Side-chain changes in a nanobody modelled against an FtsZ C-terminal domain protein

The target was the cell division protein FtsZ C-terminal domain-containing protein from Arcobacteraceae.

Target sequence: MNENIIVDDADYKTILSKGGRVERFSGSFHNNDSEESVLKPIMNDLKYAKGLLVKFTLSNEDLSLGDIEKFMIKINEITNKDAAIIFGVYYEDLKAGTFKCDILISGLPEN

Starting nanobody, numbered sequentially along the chain: DVQLVESGGGLVNPGGSLRLSCAASGRTSDLGTMGWFRQAPGKEREFVVAINGLGVIDDAVSLEGRFTISRDNAKNTVYLQINSLRPEDTAVYYCASSEKVLIGVPGNEGLYKYWGQGTLVTVSS

All structures and binding outcomes described here were computed, and none rests on an experimental measurement.

The first step made the change Leu102→Arg in the nanobody's CDR3, where the leucine packed against Ile86 on a target strand. The variant was predicted to bind far worse than its parent, the starting design. No reliable binding mode emerged, plausibly because a charged group is a poor partner for isoleucine.

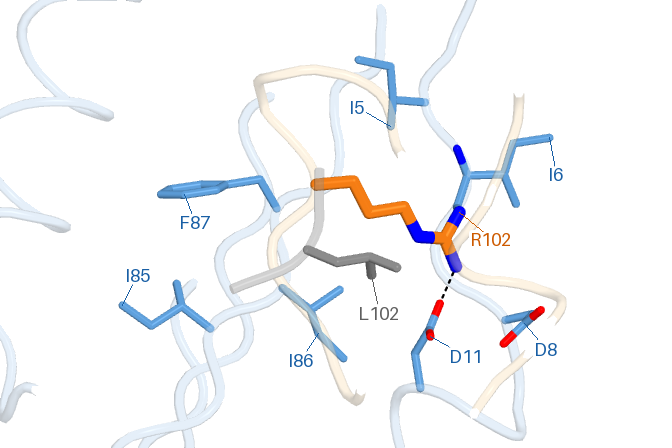
Leu102→Arg near target Ile85, Ile86 and Phe87, with the old side chain gray, the new one orange and target residues blue. Throughout, dashed lines are the polar contacts of just the one model drawn; the text counts only contacts that most of the models share.

In CDR1, Arg27→Lys replaced an arginine that formed a salt bridge with target Glu3. The change was predicted to be tolerated, without gain, and the parent was kept. Lysine preserved the bridge and packed against Glu3, suggesting that either positive side chain could serve.

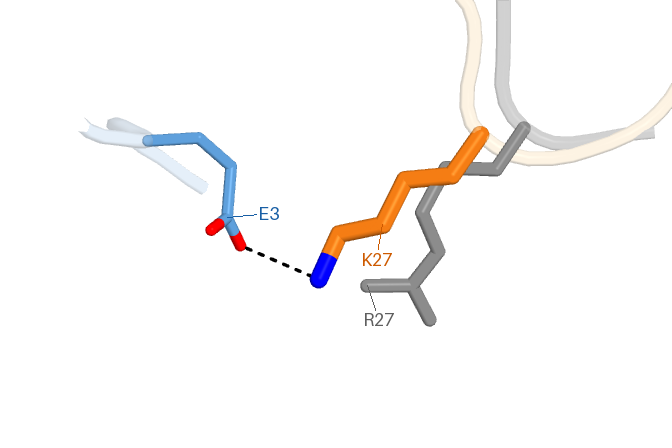
Arg27→Lys beside target Glu3.

Leu31→Gln altered a CDR1 residue resting on the target's helical Leu65 and Met72. Affinity was expected to stay about the same, so leucine remained. Glutamine touched Leu65 but not Met72, which implied that this particular methionine contact was dispensable.

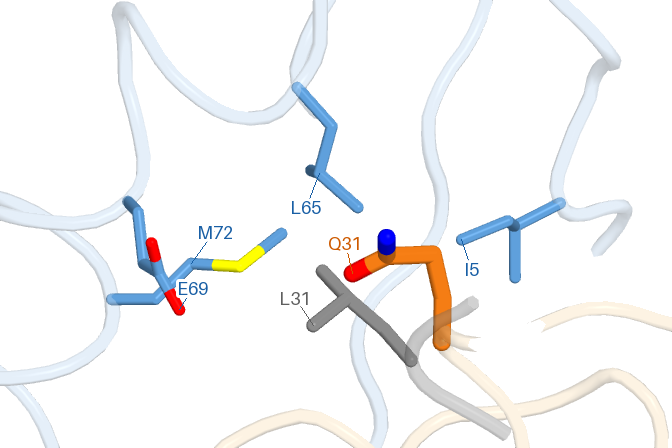
Leu31→Gln with target Leu65, Glu69 and Met72.

The next step, Val105→Glu, concerned a CDR3 valine lying against target Ala84. It was expected to reduce affinity sharply and was discarded. The complex could not be modelled with confidence; a carboxylate would probably be costly to bury against this nonpolar stretch of strand.

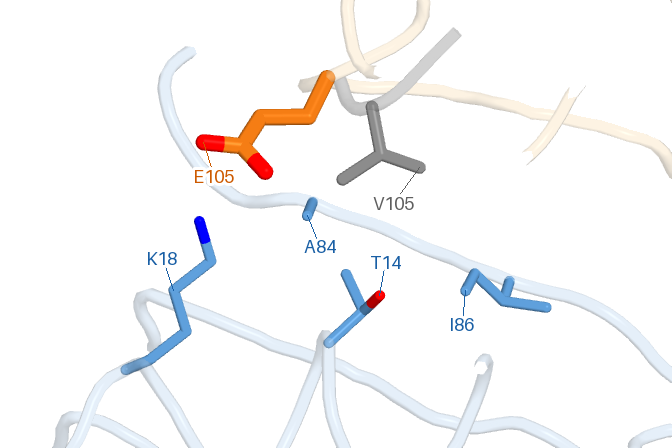
Val105→Glu with target Thr14, Lys18, Ala84 and Ile86.

Leu54→Val shortened a CDR2 side chain that packed on target Glu69 and Met72. The result was a poorer predicted binder, and leucine stayed. Valine still met Met72 but lost Glu69, apparently lacking the reach to cover both helical residues.

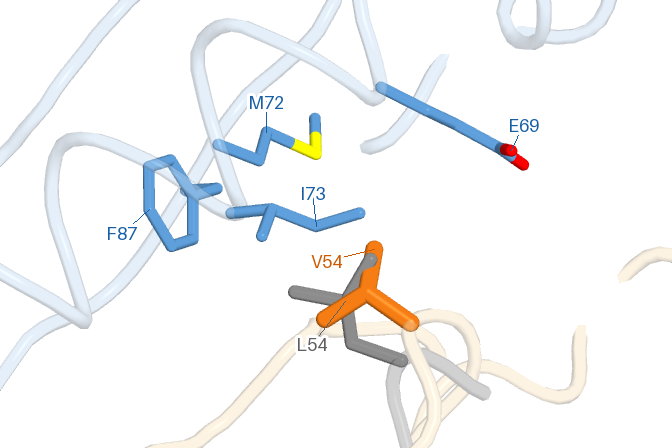
Leu54→Val with target Glu69, Met72, Ile73 and Phe87.

Next door, Gly53→Glu added a side chain where the nanobody had only grazed target Glu69. This was predicted to be damaging and was not retained. The new carboxylate lay close to that of Glu69, and the likely repulsion may explain why the binder's Leu31 also lost its hold on Leu65 and Met72.

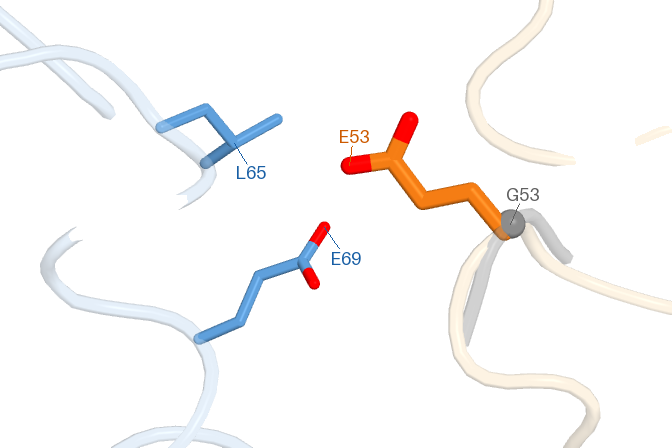
Gly53→Glu near target Leu65 and Glu69.

Leu54→Phe put an aromatic ring in place of the leucine covering target Glu69 and Met72. Predicted binding was much worse, and the parent stood. Phenylalanine kept both contacts and reached Ile73, while the binder's Leu31 parted from Met72. Since that loss had been harmless with Gln31, the contacts alone did not explain the penalty. Taken with the valine result, it suggested a site suited to leucine's size and shape.

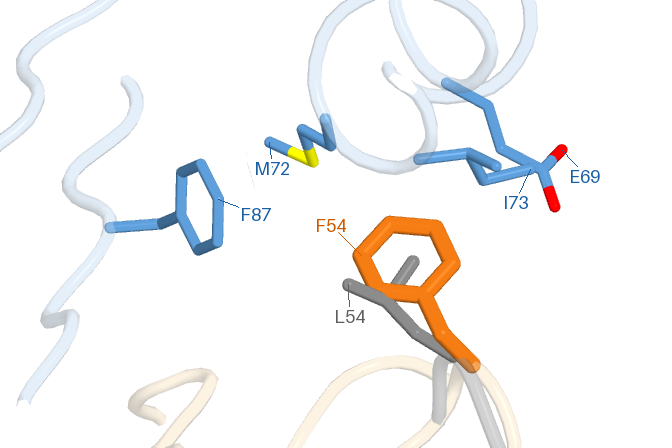
Leu54→Phe with target Glu69, Met72, Ile73 and Phe87.

Ile103→Met changed a CDR3 residue that packed on target Asn76 and Ile85 and shared a backbone hydrogen bond with the latter. The variant was predicted to bind worse and was set aside. Methionine preserved these interactions and additionally touched Met72 and Phe87, so wider contact brought no benefit. The stiffer, β-branched isoleucine may have better supported pairing with the target strand.

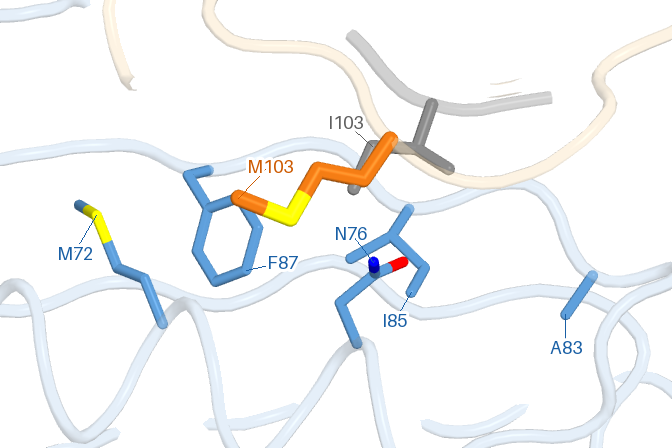
Ile103→Met among target Met72, Asn76, Ile85 and Phe87.

Leu102→Trp enlarged the CDR3 side chain resting on target Ile86. A large loss of affinity was expected, and leucine was again retained. As with arginine, no dependable pose was found. Both replacements are larger than leucine, so limited room could account for both results.

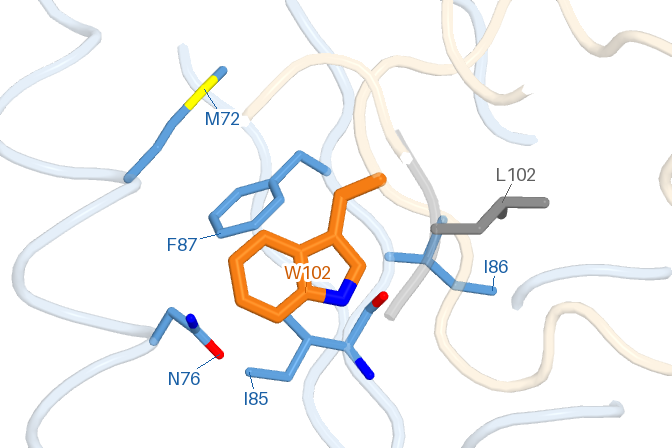
Leu102→Trp, laid onto the parent's pose, near target Ile85, Ile86 and Phe87.

Lys113→Asp reversed the charge of a CDR3 residue that had no persistent contact with the target. The change was expected to enhance affinity, and this variant became the parent. Aspartate made no steady contact either, and the binder's Lys100 lost a salt bridge to target Asp8. The contacts therefore offered no explanation, although an indirect effect on loop conformation was possible.

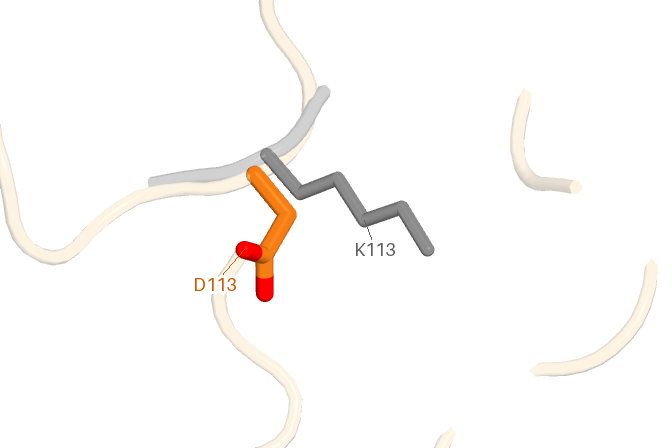
Lys113→Asp, with no target residue near enough to be drawn.

Lys100→His replaced the CDR3 lysine that packed against Asp11, on a target helix, and formed a salt bridge with it. The variant was a much poorer predicted binder and went no further. Its placement on the target was uncertain. Histidine, being shorter and mostly uncharged at neutral pH, probably could not sustain the ion pair.

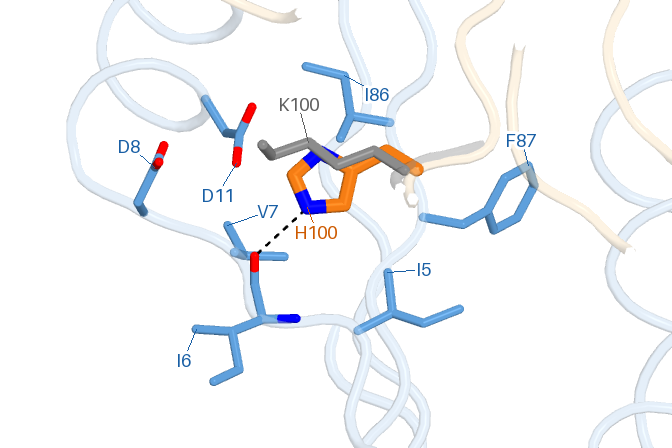
Lys100→His near target Val7, Asp8, Asp11 and Ile86.

With Gly104→Asn, a side chain was introduced where CDR3 merely brushed target Ala83 and Ala84. This was predicted to be advantageous and was carried forward alongside Asp113. Asparagine hydrogen-bonded to the backbone of Lys81 and Ala83 and packed on Asp82 and Ala83, while the binder's Leu111 gained contact with target Ala10. The small amide seemed well suited to the exposed backbone groups of the loop leading into the strand.

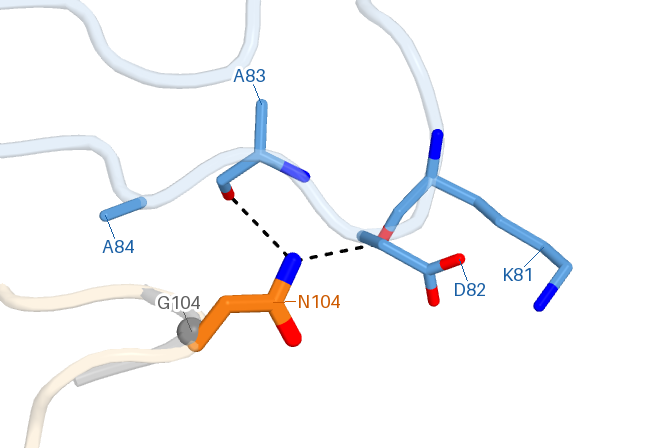
Gly104→Asn with target Lys81, Asp82, Ala83 and Ala84.

Val101→Arg altered a CDR3 residue that packed against target Phe87 and paired with it through a backbone hydrogen bond. The change was predicted to be severely damaging, leaving the parent in place. Modelling gave no convincing complex, perhaps because the long, charged side chain disturbed the close fit that strand pairing requires.

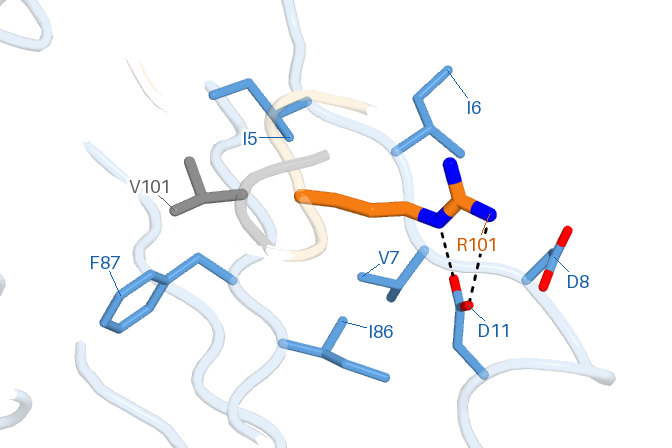
Val101→Arg near target Ile5, Ile86 and Phe87.

Asn104→Ile exchanged the amide that bonded to the target backbone at Lys81 and Ala83 for a branched hydrocarbon. The variant was predicted to bind far worse, so asparagine stayed. No trustworthy pose was obtained. Isoleucine cannot form those side-chain hydrogen bonds, but neither could the original glycine, so its bulk or backbone preferences probably contributed as well.

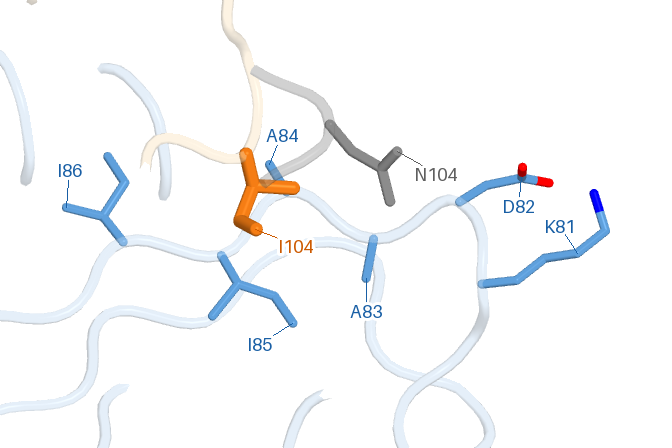
Asn104→Ile, laid onto the parent's pose, beside target residues Lys81 to Ile86.

Asp30→Tyr changed a CDR1 residue with no lasting target contact. It was predicted to be tolerated but no better than the parent, and was not adopted. Tyrosine packed on Leu65 and hydrogen-bonded to Glu69 and the Gly66 backbone. These bonds may simply have replaced equivalent ones to water.

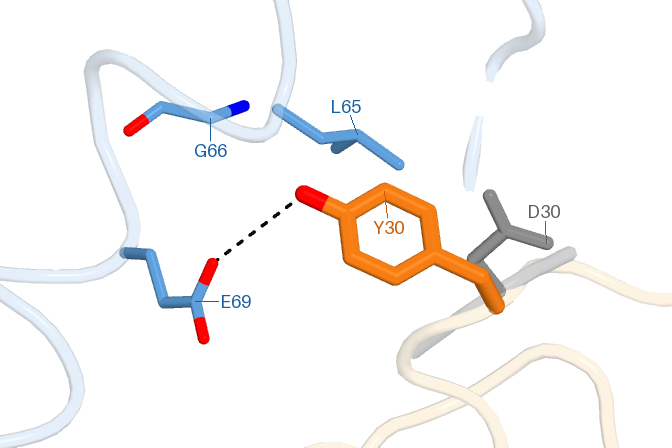
Asp30→Tyr with target Leu65, Gly66 and Glu69.

Glu99→Phe replaced a CDR3 glutamate in only marginal contact with target Asn4 and Ile5. The outcome was a better predicted binder, which became the new parent. The ring packed on Ile5. Elsewhere, the binder's Arg27 gained a hydrogen bond to the Asn4 backbone, Leu31 reached Glu69, and Leu111 reached Thr14. Covering a hydrophobic residue and removing a negative charge near the target's acidic N-terminal segment could both have helped.

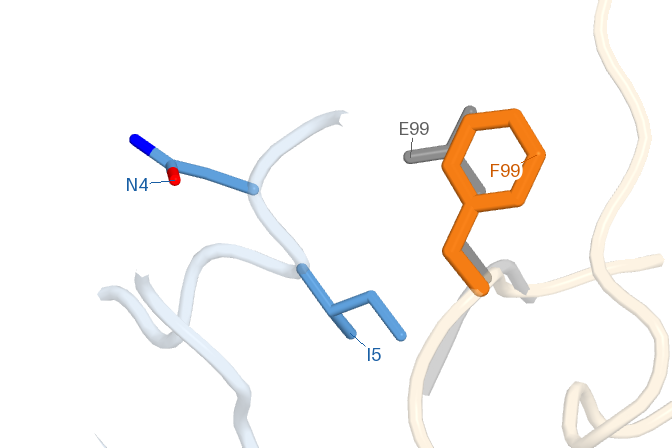
Glu99→Phe with target Asn4 and Ile5.

Ile103→Asn placed a polar group at the CDR3 position that packed on target Asn76 and Ile85. It was expected to reduce affinity greatly and was rejected. The backbone bond to Ile85 survived and a hydrogen bond to Asn76 formed, but the packing disappeared. The binder's Leu31 also lost Glu69 and Met72, and Leu54 lost Glu69. Together with the methionine result, this suggested that both the hydrophobicity and the shape of isoleucine mattered.

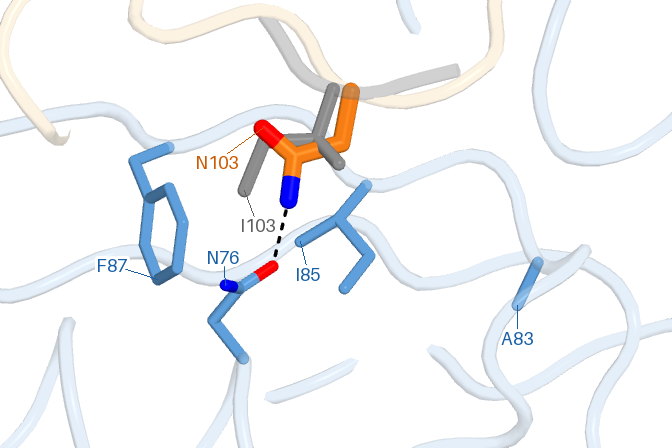
Ile103→Asn with target Asn76, Ala83, Ile85 and Phe87.

Asn104→Ile was then tried in the parent carrying Phe99, again removing the side chain that bonded to target Lys81 and Ala83. Once more the variant was predicted to bind far worse and was dropped. It had no well-defined pose, so the added packing on Ile5 apparently could not compensate.

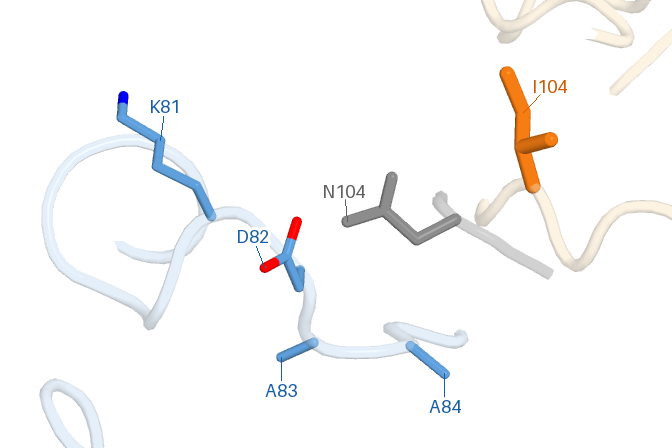
Asn104→Ile, laid onto the parent's pose, with target Lys81, Asp82, Ala83 and Ala84.

Leu111→His changed the CDR3 leucine lying across Ala10, Asp11 and Thr14 of a target helix. This was predicted to be highly damaging, and the parent was kept. Histidine hydrogen-bonded to Asp11 and still touched Thr14, but left Ala10. The binder's Lys100 regained its bridge to Asp8 while losing its packing on Val7 and Ile86, and Arg27 lost its bond to Asn4. The new polar interactions seemed a poor exchange for the lost packing.

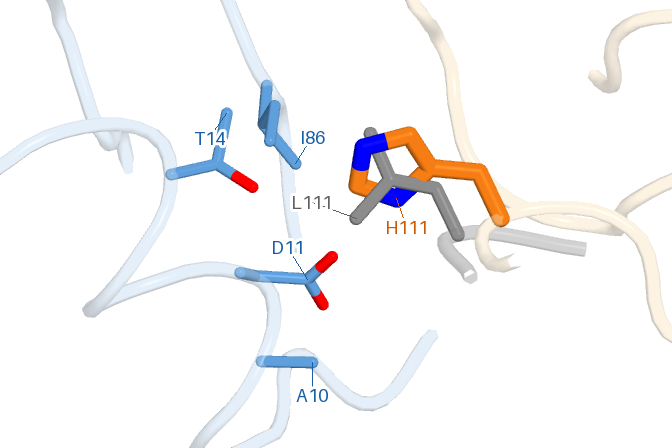
Leu111→His with target Ala10, Asp11, Thr14 and Ile86.

The best design overall combined Glu99→Phe, Gly104→Asn and Lys113→Asp, all in CDR3. It was predicted to bind far better than the starting nanobody, with a confidently modelled interface. Asp113 lay near the like-charged target Asp8 in this model, so its benefit remained unexplained.

Final sequence: DVQLVESGGGLVNPGGSLRLSCAASGRTSDLGTMGWFRQAPGKEREFVVAINGLGVIDDAVSLEGRFTISRDNAKNTVYLQINSLRPEDTAVYYCASSFKVLINVPGNEGLYDYWGQGTLVTVSS

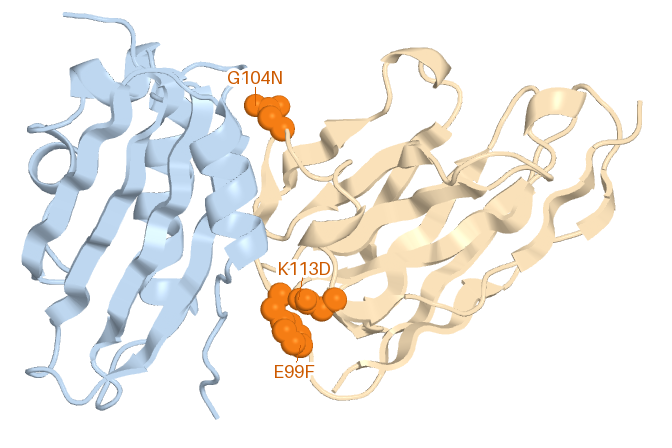
The final complex, with the target pale blue, the binder pale orange and the side chains differing from the start shown as orange spheres.

The predictions favored a binder whose CDR3 paired with the target strand at Ile85 and Phe87 and covered its surroundings with the aliphatic side chains of Val101, Leu102, Ile103 and Val105. Around this core, they favored phenylalanine at 99 against target Ile5, lysine at 100 for Asp11, asparagine at 104 for the Lys81 and Ala83 backbone, and leucine at 111 across Ala10 and Thr14. Aspartate was preferred to lysine at 113. On the helix bearing Glu69 and Met72, leucine at 54 was preferred to both a smaller and a larger residue, whereas CDR1 positions 27, 30 and 31 accepted the alternatives tried.

The models argued against charged or oversized side chains along the strand, branched bulk at 104, an acidic residue at 53 beside target Glu69, and trading hydrophobic packing at 103 or 111 for hydrogen bonds. Additional contacts alone did not reliably improve predicted binding.